Reading a Minibinder Interface, Mutant by Mutant

The binder covers a stretch of target loop and the helices beside it, a surface that mixes hydrophobic, polar and charged side chains. The target is a putative NTP pyrophosphohydrolase from unclassified Caudoviricetes, or possibly one domain of it.

Target sequence: MHIDYSKFINDVSAFHDITDTPNRDVPTKLSEAEIQLRCNLNREEDREFYEASVLHPSFFVAEGVDKIYVVAGTLVQMGLKDRINHRCEFLPFNNYWHGLELYDEMFLRAVQNNQLEAVVDASIAKIYLTCQILIDRKLDGCVMPMWDAIHGANMAKADPVTGKCRKREDGKVLKPEGWQPANILSTFHTWEASQTVTA

Starting minibinder, 84 residues: MTEEEIRELAEDRVEYLREEMPGLSEEVLDEALEAMIEIIRAGSEGDNPLSVFDFYFSRLETVLGLSDSEITSIFSRLPFKRVN

Here is the predicted structure of the unmutated complex.
């Protein structure tokens, strides 16, 4: 699987722009409110990805995308956009789930303490290990179609007149009237059908 | 991994800590070395290194008196520039 980190960063940067969520070009420590938001978002997606591993594969891929999305959002908000394309040395693991659990924890601690370099290292490790788990399940081909569906649904949260999203008092993006979530099952089945034709 | 390979990797990381965090005591560096060896060993043997990490994090905090920020810095990888 080829991981297009630039696409992840660019798409999430666009989402931050329409939500007036910080999109920074210079490494920047987060405020206490920003730390709380990013840690809560990442903690939630970390848990949901683990839980989805025993669900239908479409939901498992979707939660993997959501997990990557919030990791990229943290990098964009901290001004670390150009760092996600660097390779780092990771601690060796025979079990990718065990490695992911460690780096999920290290990521949250790094964000909580505004340790910018540790956030970069843990972000790259989290994305790599998430992708390796999906590769082992032969689901990696569905990642980019699912990313596009979820990102499209996120961008559709914008008011068509203003081009901007509305936000709750805690910073969470609100859904406009008539908004539809990504069609996870349809996206998966379309990808699955395309593999049968090309095989 | 052999025990020699595990120790060599852990020692390289502690040497990085000596350079980047010169205020750490030898007692802290010894504990960090032991932690790195045990985390790497757990991962290479297919065990879950998170419980090993939590154990040593707690020891560095409660026994050696380090802050969360100091301990997070100890366990961070080498700067993102260490690519092969």
């Amino acid at each position: 699987m080829h991981i297009d980190y630039s696409k992840f960063i660019n798409d999430v940067s666009a989402f931050h722009d329409i939500t007036d969520t910080p999109n920074r070009d210079v490494p920047t420590k987060l405020s206490e409110a920003e730390i709380q938001l990013r840690c809560n978002l990442n903690r939630e997606e970390d848990r949901e990805f683990y839980e989805a591993s025993v669900l239908h594969p479409s939901f498992f891929v979707a939660e993997g995308v959501d997990k990557i999305y919030v990791v990229a959002g943290t990098l964009v908000q901290m001004g670390l956009k150009d760092r996600i394309n660097h390779r780092c040395e990771f601690l060796p693991f025979n079990n990718y789930w065990h490695g992911l659990e460690l780096y999920d924890e290290m990521f949250l601690r790094a964000v909580q303490n505004n340790q910018l370099e540790a956030v970069v290292d843990a972000s790259i490790a989290k994305i790599y290990l998430t992708c390796q788990i999906l590769i082992d399940r032969k689901l990696d081909g569905c990642v980019m179609p699912m990313w596009d569906a979820i990102h499209g649904a996120n961008m559709a949260k914008a008011d068509p007149v203003t081009g901007k999203c509305r936000k709750r008092e805690d910073g969470k993006v609100l859904k406009p009237e008539g908004w539809q979530p990504a069609n996870i099952l349809s996206t998966f089945h379309t990808w699955e059908a395309s593999q049968t034709v090309t095989a | 991994m052999t025990e020699e390979e595990i120790r060599e990797l852990a020692e390289d990381r502690v040497e990085y800590l000596r350079e980047e965090m010169p205020g750490l005591s030898e007692e802290v560096l010894d504990e960090a070395l032991e932690a790195m060896i045990e985390i790497i060993r757990a991962g290479s043997e297919g065990d879950n290194p998170l419980s090993v990490f939590d154990f040593y994090f707690s020891r560095l905090e409660t026994v050696l008196g380090l802050s969360d920020s100091e301990i997070t810095s100890i366990f961070s990888r080498l700067p993102f520039k260490r690519v092969n």

Every structure and outcome here is computed, and none is confirmed by experiment. Each mutant is made from the best binder so far, the working design, and compared with it. Substitutions are always in the binder.

Q: What happens with D47S in a loop, plus P49R and F57V in helix 3?

A: Predicted binding is weaker. In the starting design, D47 has a backbone hydrogen bond to target H98, P49 rests against target F93, H98 and L102, and F57 lies against target R109. The mutant cannot be placed reliably. A charged arginine may suit the largely hydrophobic patch poorly, but no substitution can be singled out.

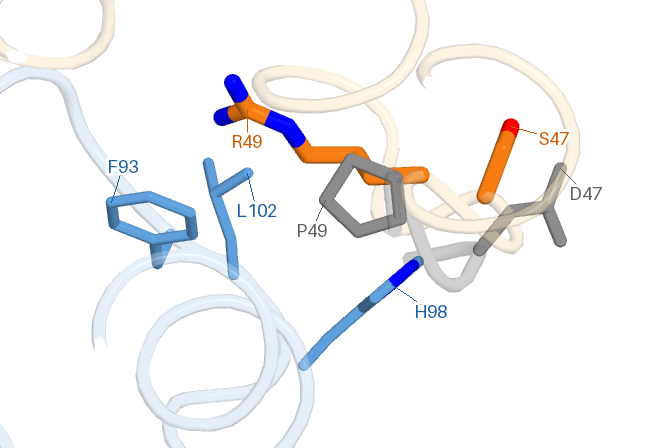
P49R and D47S near target F93, H98 and L102, with old side chains gray, new ones orange and target residues blue. Here and below, any dashes link polar atoms that lie close in one sampled model; a bond that most other predictions lack is treated as absent in the text.

Q: How does T72H, in helix 4, fare?

A: It scores below the working design. T72 fits against target R109, A110 and Q115 and hydrogen-bonds to N113. The mutant's position is uncertain, but a histidine ring may be too bulky here.

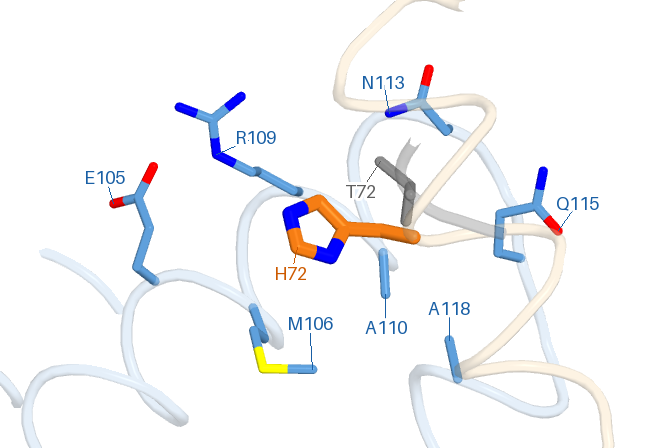
T72H, overlaid on the earlier pose, near target R109, A110, N113 and Q115.

Q: What does D54Y do in helix 3?

A: Predicted binding is stronger, and Y54 is carried forward. D54 puts a negative charge close to target E105, whereas tyrosine lies against that glutamate and hydrogen-bonds to it. Replacing repulsion with attraction probably explains the gain. Among other shifts, binder D68 gains a salt bridge with target R109 and a hydrogen bond to N113.

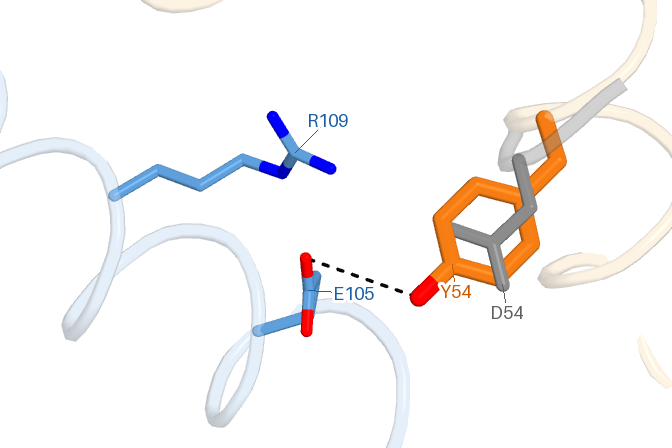
D54Y beside target E105 and R109.

Q: What about E45P, at the end of helix 2?

A: This mutant is predicted to bind far worse. E45 only grazes target N94, so its contacts do not explain the drop, and the mutant has no dependable pose. Proline restricts the backbone and may distort the binder here.

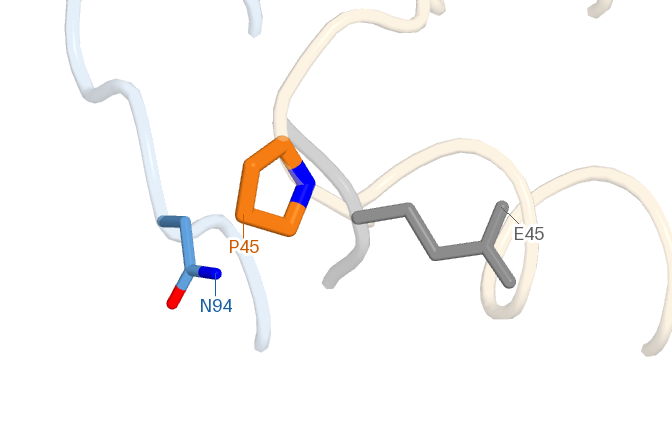
E45P, overlaid on the earlier pose, near target N94.

Q: How do I39P and G43E in helix 2 combine with F80Y in a loop?

A: They underperform heavily in silico, with no clear docking position. In the working design, I39 touches target F93, G43 shares a backbone hydrogen bond with target N94, and F80 meets target C88 and D121. Proline could break the helix, and glutamate or the added hydroxyl could crowd the interface, but these effects cannot be separated.

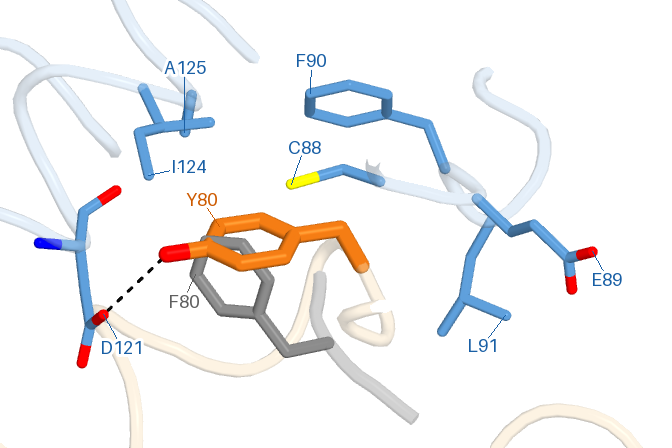
F80Y near target C88, L91, D121 and A125.

Q: What follows from the loop substitutions D47L and V83N, with F53H in helix 3?

A: Predicted binding is much weaker. Beforehand, D47 bonds to target H98, F53 covers target L102 and M106, and V83 leans on target R87. No trustworthy pose emerges for the mutant. Polar histidine may be a poor partner for leucine and methionine, though the other substitutions could matter as much.

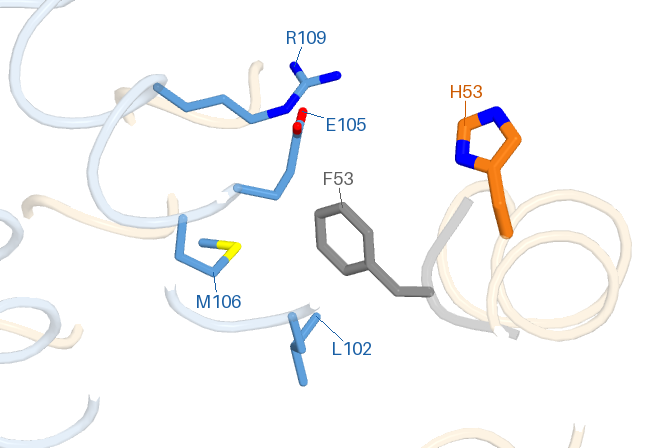
F53H, overlaid on the earlier pose, near target L102, E105, M106 and R109.

Q: What is the effect of L50A in helix 3?

A: The mutant is inferior by the score. Leucine contacts target L102 and E105, while alanine contacts E101 and L102. The shorter side chain probably buries less of the target helix.

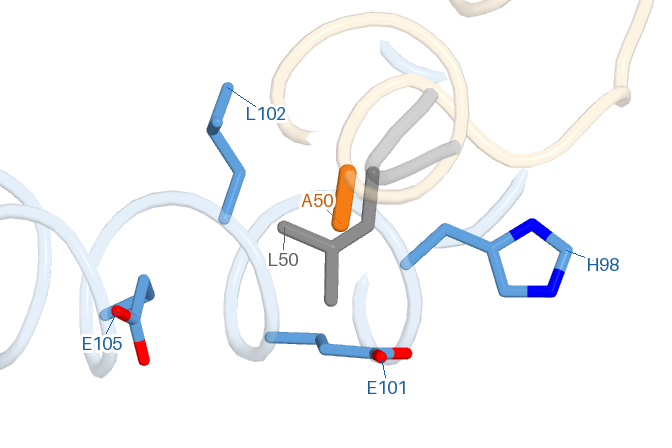
L50A facing target H98, E101, L102 and E105.

Q: How do S44V, P49V and S76A, in helices 2, 3 and 4, fare together?

A: They outperform the working design in silico, and all are kept. V44 retains the backbone hydrogen bond to target N94, and A76 still touches target A118. Position 49 shifts from target F93 and H98 to H98 and L102, while binder N48 loses its contacts with H98 and E101. Small hydrophobic side chains may suit these sites, but the contacts do not show which substitution helps.

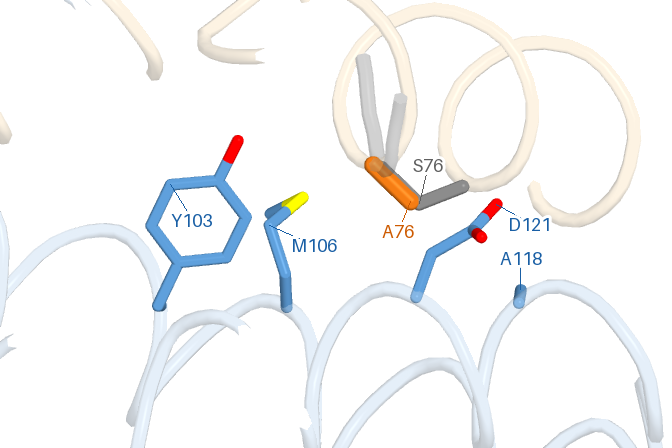
S76A near target Y103, M106, A118 and D121.

Q: What happens with D47L in a loop, L50M in helix 3 and D68W in helix 4?

A: The mutant scores far below the working design, and its placement is unresolved. Tryptophan cannot keep the salt bridge from D68 to target R109. The bond from D47 to target H98 and the fit of L50 against target L102 and E105 may also suffer. D47L has now appeared in two large drops, but never alone.

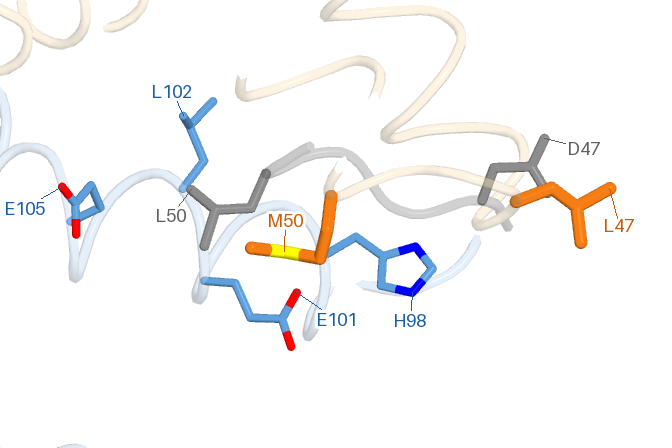
L50M and D47L, overlaid on the earlier pose, near target H98, E101, L102 and E105.

Q: What does S69Q do in helix 4?

A: Predicted binding is about the same, so S69 stays. Glutamine keeps the packing and backbone hydrogen bond with target Q115 and also reaches N113, without evident benefit.

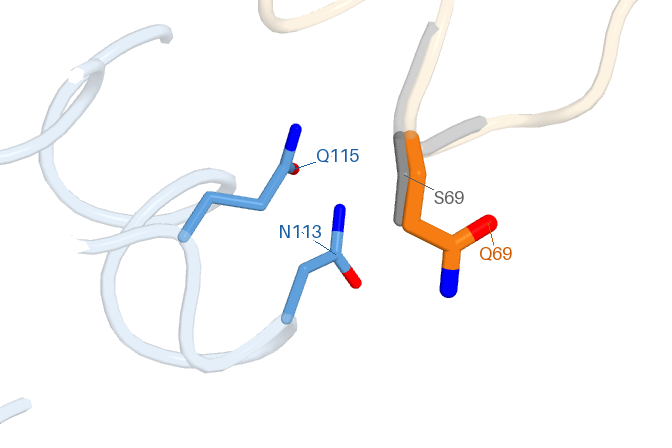
S69Q beside target N113 and Q115.

Q: How does R13I, in helix 1, compare?

A: It is predicted to bind worse. R13 hydrogen-bonds to the backbone of target E89 and lies along L91. Isoleucine cannot make that bond and only brushes L91, losses that seem to outweigh contacts gained elsewhere.

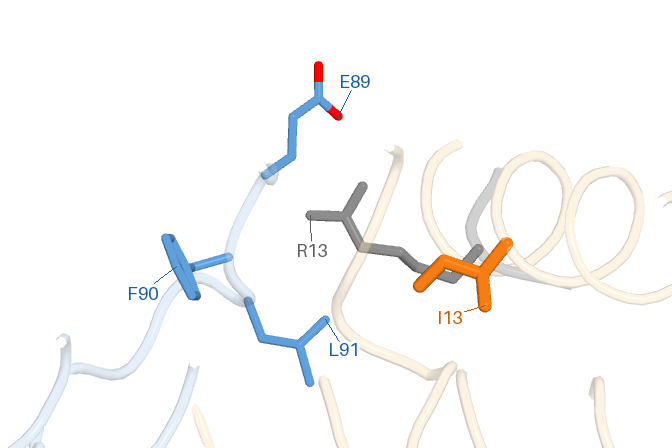
R13I near target E89, F90 and L91.

Q: What about P79I, at the end of helix 4?

A: Predicted binding is much stronger, and I79 joins the working design. Proline contacts target L91 and Y103 and has a backbone hydrogen bond with L91. Isoleucine gives up the bond but keeps the packing and extends it to target L102 and M106, probably filling a hydrophobic hollow more completely. Other contacts shift too: binder R13 gains a salt bridge with target E89, and binder V44 trades its bond to target N94 for contact with P92.

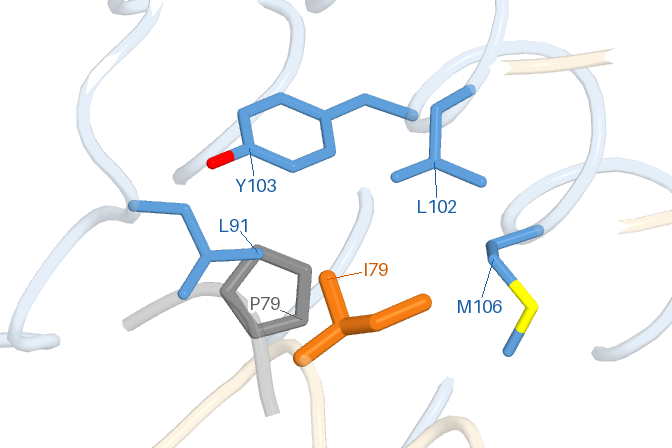
P79I among target L91, L102, Y103 and M106.

Q: What is the effect of V44T in helix 2?

A: It scores level with the working design and is not kept. Threonine, similar in shape to valine, also rests on target P92.

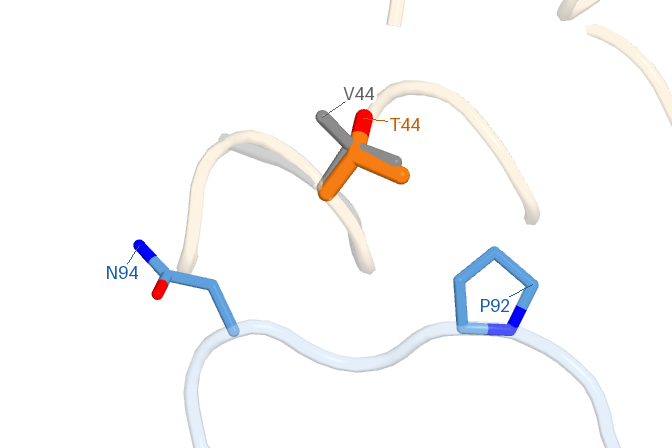
V44T near target P92 and N94.

Q: And V44S, which restores the starting residue?

A: Predicted binding is essentially unchanged, and V44 stays. Serine only skims target P92 and N94, while binder G46 gains a backbone hydrogen bond to target H98, as it does with V44T. This tolerance hints that the earlier triple gain owes more to P49V or S76A, although the background has since changed.

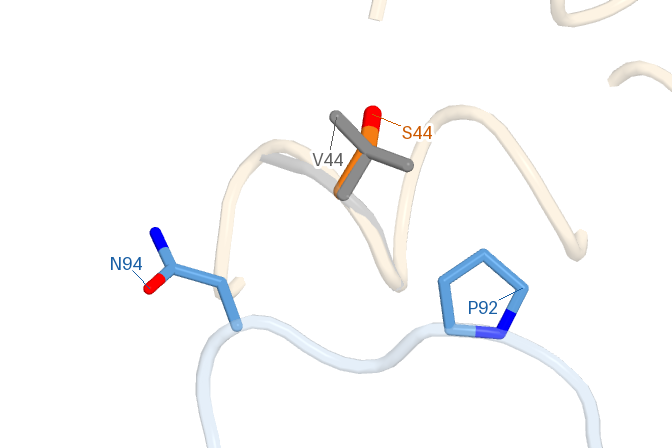
V44S near target P92 and N94.

Q: How does S69Q fare with I79 in place?

A: It roughly ties in silico and is not adopted. The backbone hydrogen bond to target Q115 persists, while packing replaces serine's other hydrogen bond to it. The side chain seems to matter little in either background.

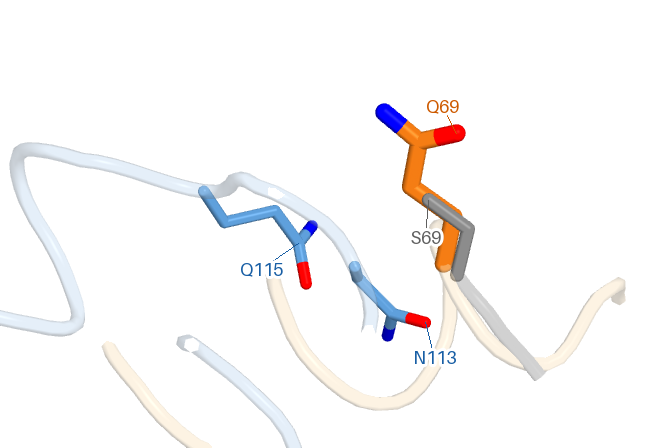
S69Q next to target N113 and Q115.

The best design overall carries S44V, P49V, D54Y, S76A and P79I. It has a confidently modelled interface and is predicted to bind far better than the start.

Final sequence: MTEEEIRELAEDRVEYLREEMPGLSEEVLDEALEAMIEIIRAGVEGDNVLSVFYFYFSRLETVLGLSDSEITSIFARLIFKRVN

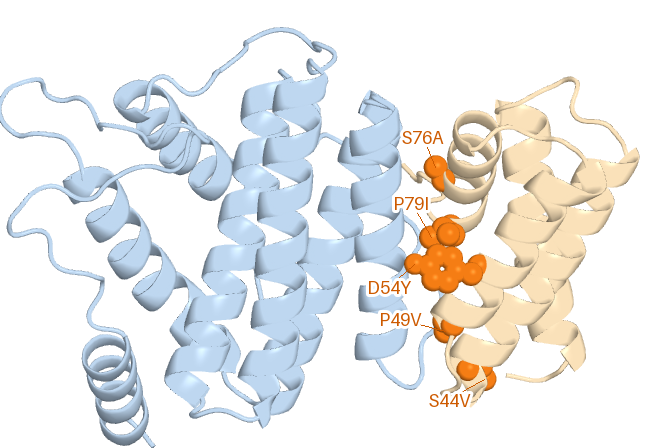
The whole final complex, with the target pale blue, the binder pale orange and side chains that differ from the start as orange spheres.

Against this target, the predictions favor hydrophobic cover for its L91, L102, Y103 and M106. Isoleucine at binder position 79 has the clearest support, and leucine is preferred to alanine at 50. Binder V49, F53 and F80 also cover this surface, though none is varied alone. Around that core, the predictions favor polar partners: tyrosine rather than aspartate at 54 for target E105, arginine at 13 for target E89, compact threonine at 72 for target N113, and probably aspartate at 68 for target R109. Binder positions 44 and 69 tolerate the alternatives tried.

The predictions argue against proline at binder position 45, histidine at 72 and a negative charge facing target E105. Less certainly, since the evidence comes from combined substitutions, they also disfavor proline at 39, charged or polar residues at 49 and 53, and replacing D47 or D68.